# Side-chain changes in a minibinder against Gp6

A tyrosine, the only aromatic residue in the site, sat among aliphatic and charged side chains on a largely helical face of the target, the Gp6 protein from Bacillaceae. All structures and outcomes described here were computed, and none was measured in a laboratory.

Target sequence: MEELLTELKSRLRITWDDENKELERIIKRGKSYFLKLTGKAFSFSLDEWETELLLERCRYVYNNAADEFELNFRDELQRLILTVALEKRKENGEQTDTGLAE

Starting minibinder, 89 residues: SDDFEELLKETFYEIRDKIRESLGELKYLLPDEEFNKKKKEYNILARRAKKYVKKDDFSEEEKKQFMDILFDLIVILIDFEDIVEEKQQ

Folding the sequences together gives this model.
């Protein structure tokens, strides 16, 4: 949380602490959004692509433009969804193949 | 069939099942008029998706169109799940 909050504040050019609780709520809501979107609970390490999407969503929400995020990042969101779906298919296929090979 | 095409079809069924589960909850949480509106939103998208589910050998444009429908289904799934969470608190 602290790393994401620090990074979000840097991107918004916020140097004050009075909004930290609101910004943390926006981050938590964003994590929930991506969990519902993909079915995967990401760690959101700062070097990951999904973390860029999380921080951009937070920025759009902070600027009262949340509905524009999905429009502007539609292709990236679709790619993220499919990446997770592919991971799930490979995991299920490996479990099925292992059980059938015996 | 193409592995990517099968991935899209599997994703549709997973989303469909989650939406149907949420609609079962919404039936008891929303007035009938609001519930029927939500159910109609799902049915329109689901009927469009079924055209792709029943076919093979998608063109690149058809893959794009099917992905767009799946995305719209996920958006309504999130809306439905948010309502369920709100009404059960």
């Amino acid at each position: 949380m602290e790393e994401l909050l620090t990074e979000l504040k840097s991107r918004l050019r916020i140097t004050w602490d009075d909004e930290n609780k609101e910004l943390e709520r926006i981050i938590k809501r964003g994590k929930s959004y991506f969990l519902k979107l993909t079915g995967k609970a990401f760690s959101f390490s700062l070097d990951e692509w999904e973390t860029e999407l999380l921080l951009e969503r937070c920025r759009y929400v902070y600027n009262n433009a949340a509905d524009e995020f999905e429009l502007n990042f539609r292709d990236e969101l679709q790619r993220l969804i499919l990446t997770v779906a592919l991971e799930k298919r490979k995991e299920n296929g490996e479990q099925t193949d292992t059980g059938l090979a015996e | 069939s193409d592995d990517f095409e099968e991935l899209l079809k599997e994703t549709f069924y997973e989303i469909r099942d989650k939406i149907r589960e949420s609609l079962g909850e919404l039936k008891y949480l929303l007035p009938d008029e609001e519930f029927n509106k939500k159910k109609k939103e799902y049915n329109i998208l689901a009927r469009r998706a079924k055209k792709y589910v029943k076919k093979d050998d998608f063109s690149e444009e058809e893959k794009k169109q099917f992905m767009d429908i799946l995305f719209d289904l996920i958006v309504i799934l999130i809306d439905f799940e948010d309502i369920v969470e709100e009404k059960q608190q």

Each variant was made from, and compared with, the best design at that point, called the parent.

## Lys18Asn and Asp68Glu

Binder Lys18, on helix 1, lay near the like charge of target Lys88. Asp68, on helix 3, formed a salt bridge and a backbone hydrogen bond with target Arg74 and hydrogen-bonded to Gln78. With both changed, predicted binding was weaker, and the parent was kept. The variant could not be placed reliably on the target. The longer glutamate may have disturbed the polar network, but the effects of the two changes could not be separated.

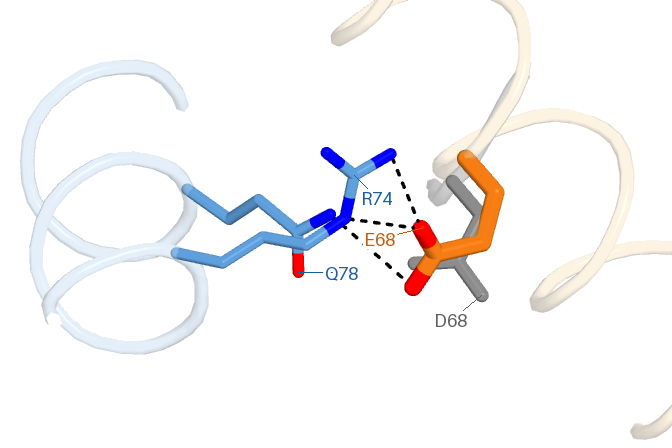
Asp68Glu is shown with the old side chain in gray, the new one in orange, and target Arg74 and Gln78 in blue. In every panel, a dashed line is a polar contact in that particular model; the discussion ignores those that don't recur across predictions.

## Glu10Gln

Glu10, on binder helix 1, lay against target Arg89 and formed a salt bridge with it. The glutamine variant came out behind in the prediction and was dropped. Its position on the target was uncertain. Glutamine keeps roughly the size of glutamate, so loss of the negative charge was the likely cause.

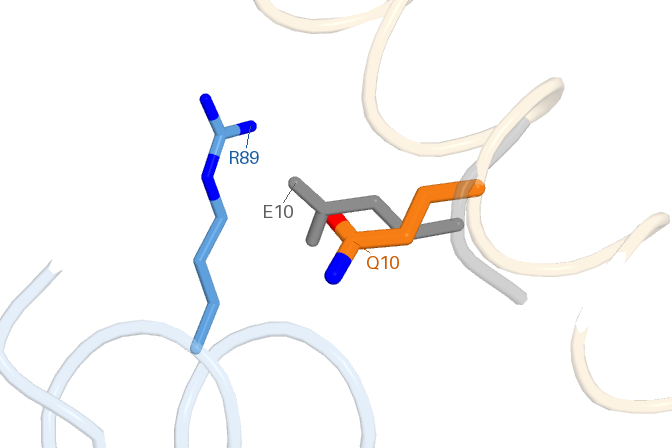
Glu10Gln is shown beside target Arg89.

## Asp68Arg

This change reversed the charge of binder Asp68, the partner of target Arg74 and Gln78. It was expected to hurt and was not retained. No dependable binding arrangement emerged, plausibly because an attraction to Arg74 had become a repulsion.

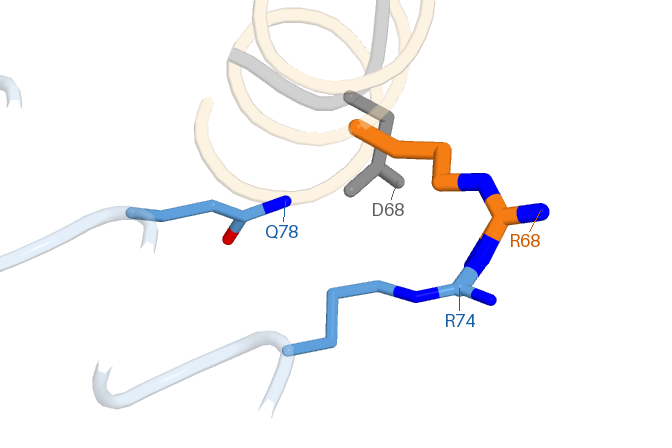
Asp68Arg is shown with target Arg74 and Gln78.

## Tyr13Ile

Binder Tyr13, on helix 1, had no consistent contact with the target. The isoleucine variant was predicted to bind more tightly and became the parent. Ile13 also lacked a stable partner, and a backbone hydrogen bond between binder Asp3 and target Arg89 disappeared. The contacts did not explain the gain.

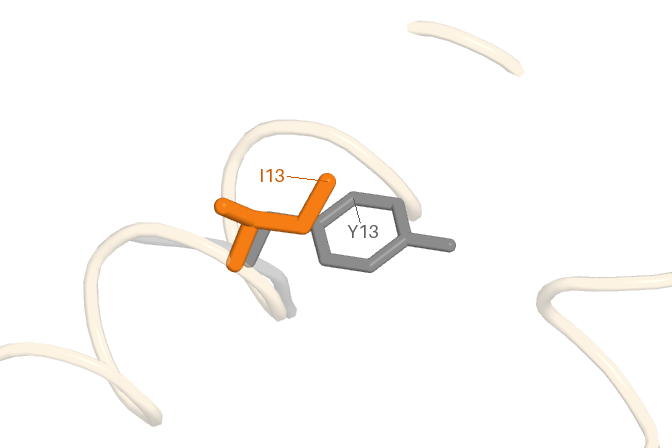
Tyr13Ile is shown with no target residue near enough to draw.

## Ile78Leu

Ile78, on binder helix 3, nestled against target Tyr33, Lys36 and Leu37. Exchanging it for its isomer leucine gave a far poorer predicted binder, which was discarded. The complex could not be modelled with confidence. Both residues are hydrophobic, but leucine branches one carbon farther from the backbone, suggesting that this patch was sensitive to shape.

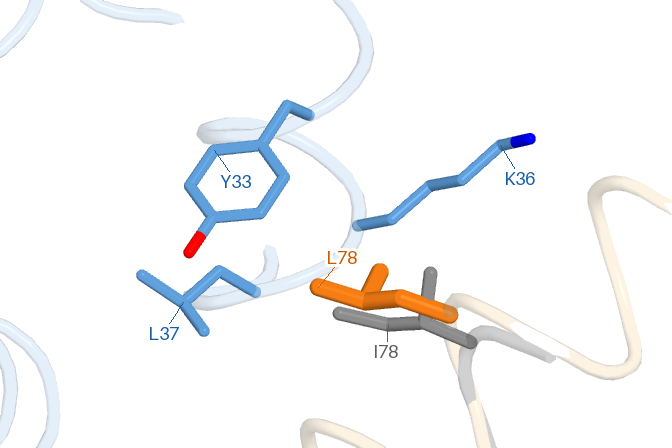
Ile78Leu is shown against target Tyr33, Lys36 and Leu37.

## Glu10Lys

In the parent, binder Glu10 paired with target Arg89 and also lay near the like charge of target Glu94. With lysine here, predicted binding was much weaker, so glutamate stayed. The variant had no well-defined placement. As with glutamine, losing the salt bridge probably mattered more than any relief near Glu94, and lysine could also have repelled Arg89.

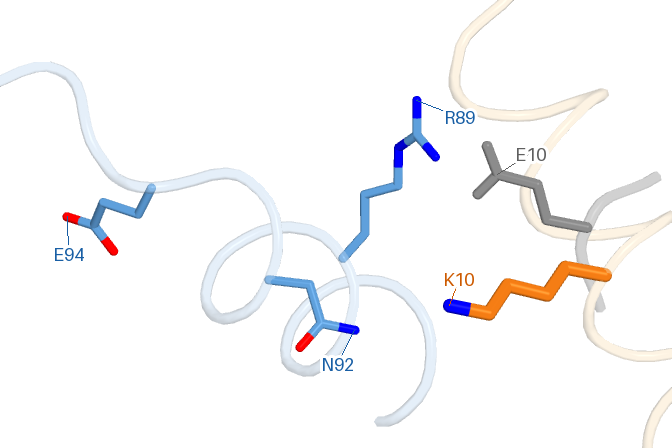
Glu10Lys is shown with target Arg89, Asn92 and Glu94.

## Asp79Arg

Binder Asp79 sat on helix 3 without a lasting target contact. Reversing its charge was expected to help, and the change was carried forward. Arg79 did not engage the target consistently either, leaving the gain without a direct structural explanation.

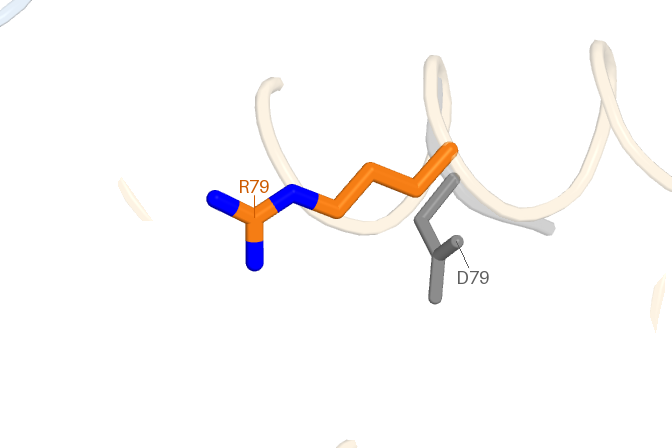
Asp79Arg is shown with no target residue within drawing range.

## Ile78Val

Valine shortened binder Ile78 by one carbon where it met target Tyr33, Lys36 and Leu37. This variant came out ahead in the prediction and became the parent. Val78 touched the same residues. Valine and isoleucine both branch at the beta carbon, unlike leucine, so the patch appeared to prefer that shape and to accommodate the smaller version more easily.

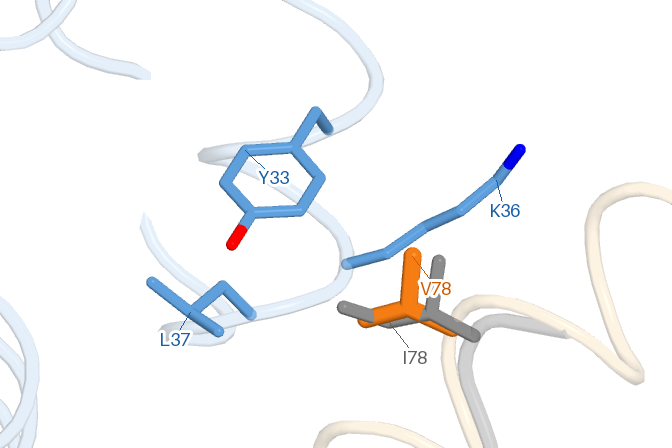
Ile78Val is shown against target Tyr33, Lys36 and Leu37.

## Asp3Thr

Asp3, near the start of binder helix 1, only grazed target Arg89. Threonine left predicted binding about the same and was not adopted. Thr3 made a backbone hydrogen bond with Arg89. That bond seemed to matter little, consistent with its earlier loss in the Tyr13Ile variant.

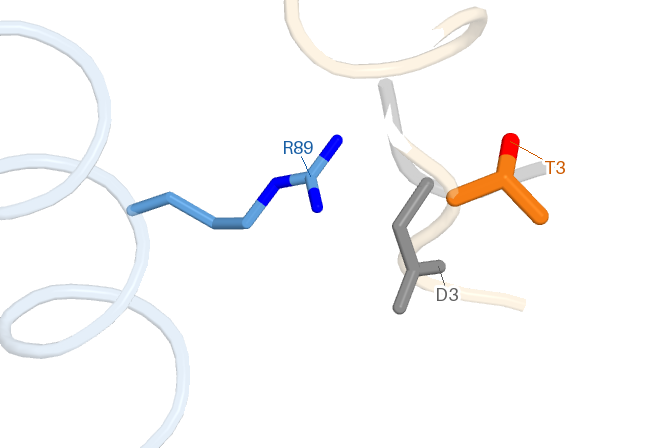
Asp3Thr is shown beside target Arg89.

## Val75Asn and Val78Glu

On binder helix 3, Val75 rested against target Glu70, and Val78 against Tyr33, Lys36 and Leu37. The variant replacing both was predicted to bind far more weakly and was set aside. Its new contacts could not be assigned reliably. Burying polar groups where valines had packed was probably costly, despite the nearby positive charge of Lys36, but neither change was tested alone.

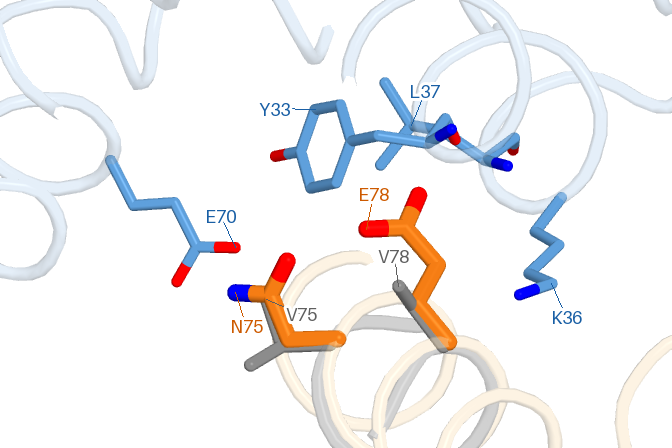
Val78Glu and Val75Asn are overlaid on the parent's pose, with target Tyr33, Lys36, Leu37 and Glu70.

## Phe4Trp and Phe71Asp

Binder Phe4, on helix 1, touched target Leu82, while Phe71, on helix 3, lay across target Arg74, Leu77, Gln78 and Ile81. Together, the changes were expected to hurt greatly, and the parent stood. No convincing docked structure was obtained. Trading the broad ring of Phe71 for a small charged group was a plausible cause, although the bulkier tryptophan may have contributed.

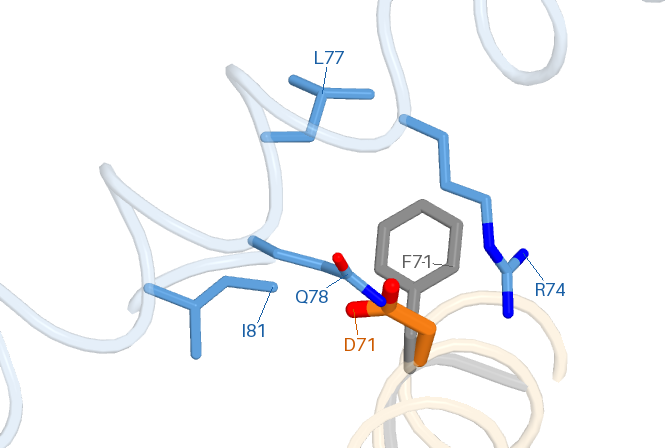
Phe71Asp is overlaid on the parent's pose, with target Arg74, Leu77, Gln78 and Ile81.

## Glu81Val

Glu81, on binder helix 3, leaned against target Lys36. The valine variant came out level in the prediction, so the parent was retained. Val81 kept the contact with Lys36, suggesting that this position did not require a negative charge.

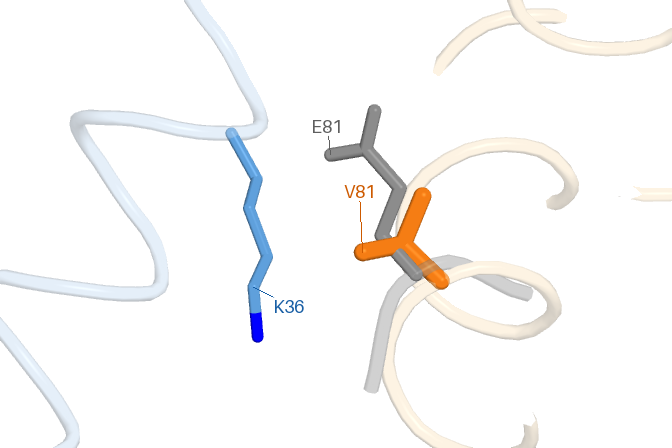
Glu81Val is shown beside target Lys36.

## Asp72Gln

Binder Asp72, on helix 3, formed a salt bridge with target Arg74. Glutamine made the design a poorer predicted binder and was not kept. Gln72 found no stable partner. Binder Asp68 also lost its hydrogen bonds to Arg74 and Gln78, and binder Glu6 its salt bridge to Arg89. Asp72 may therefore have helped to hold the wider interface in register.

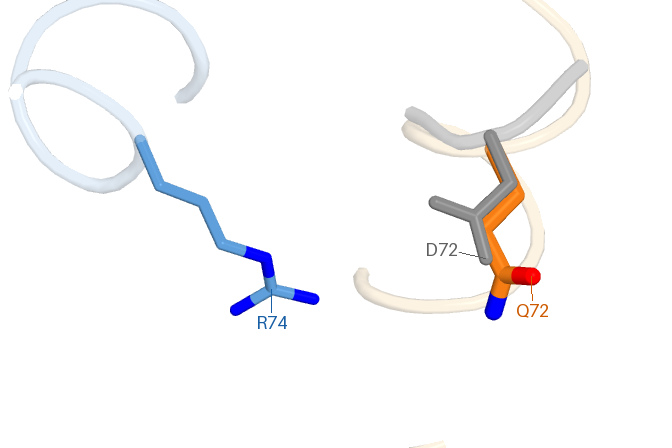
Asp72Gln is shown beside target Arg74.

## Gln88Glu

Gln88, at the end of binder helix 3, made no persistent target contact. Predicted binding was essentially unchanged with glutamate, and the parent stayed. Glu88 likewise remained free of the target, which probably explained the lack of effect.

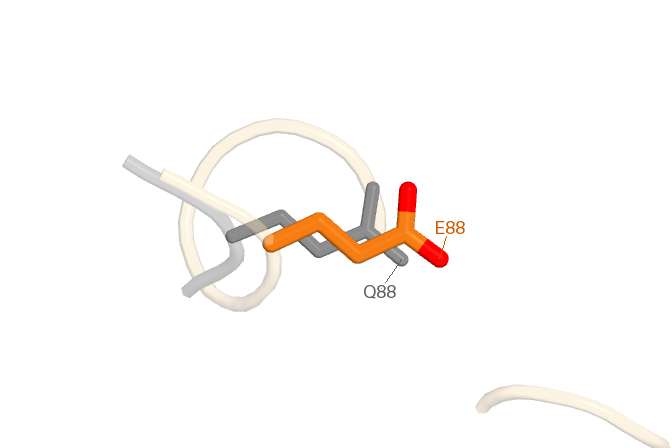
Gln88Glu is shown with no target residue close enough to include.

## Ile74Thr and Asp82Tyr

On binder helix 3, Ile74 contacted target Leu37 and Ile81, and Asp82 formed a salt bridge with target Lys36. The double variant was predicted to bind about as tightly as the parent and was not taken forward. Thr74 kept the same neighbors. Tyr82 lay against Lys36 and hydrogen-bonded to the backbone of target Arg29, while binder Glu6 lost its salt bridge to Arg89. The new contacts may have offset the lost charge pairs.

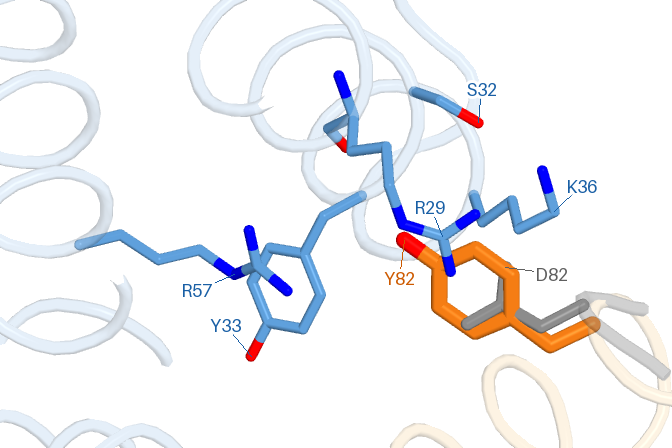
Asp82Tyr is shown with target Arg29, Ser32, Tyr33, Lys36 and Arg57.

## Phe4Glu and Glu81Met

These changes replaced binder Phe4, which touched target Leu82, and binder Glu81, which touched target Lys36. Predicted binding was stronger, and both were kept. Glu4 had no regular target contact, Met81 still lay against Lys36, and binder Met67 gained a contact with target Ile81. Methionine may have suited the aliphatic stem of the lysine, or removing the ring may have let the helices settle differently. Neither change could be credited alone.

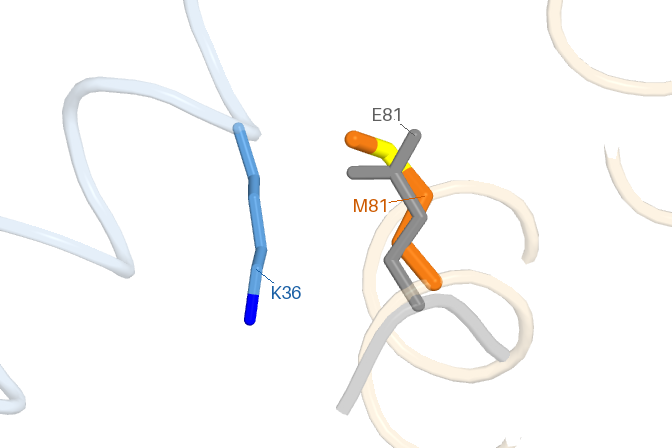
Glu81Met is shown beside target Lys36.

## The final design

The best design carried Phe4Glu, Tyr13Ile, Ile78Val, Asp79Arg and Glu81Met. It was a far better predicted binder than the starting design, and its interface was modelled with confidence.

Final sequence: SDDEEELLKETFIEIRDKIRESLGELKYLLPDEEFNKKKKEYNILARRAKKYVKKDDFSEEEKKQFMDILFDLIVILVRFMDIVEEKQQ

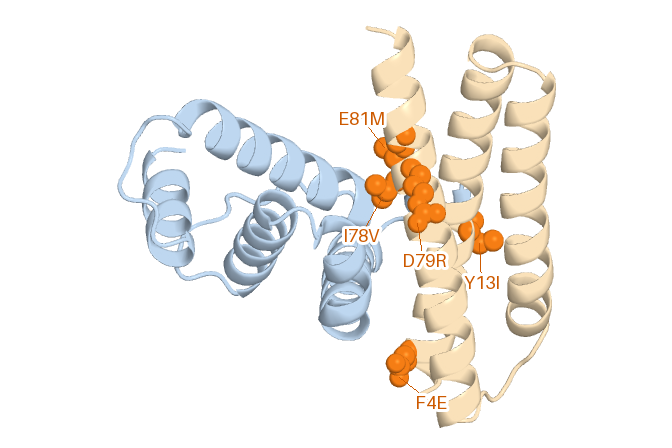
The whole final complex is shown with the target in pale blue, the binder in pale orange, and side chains that differ from the start as orange spheres.

## What the predictions favored against Gp6

The predictions favored a hydrophobic strip along binder helix 3. Met67, Phe71 and Ile74 converged on target Ile81 and between them covered Leu37, Leu77 and Leu82. Position 78 did best with a small, beta-branched side chain against target Tyr33, Lys36 and Leu37. Leucine there was strongly disfavored, as were the paired changes that put an acid at position 71 or 78.

Around this strip, the favored design met the target's basic residues with acids: binder Asp68 and Asp72 at Arg74, Glu6 and Glu10 at Arg89, Glu14 at Lys88, and Asp82 and Glu85 at Lys36. Removing or reversing the charge at position 10, 68 or 72 weakened predicted binding. Binder positions 3, 81 and 88 were more permissive, and Ile13 and Arg79 were favored for reasons the contacts did not reveal. Overall, the predictions favored keeping the acids that faced the target's arginines and the close nonpolar fit of helix 3, while varying the periphery.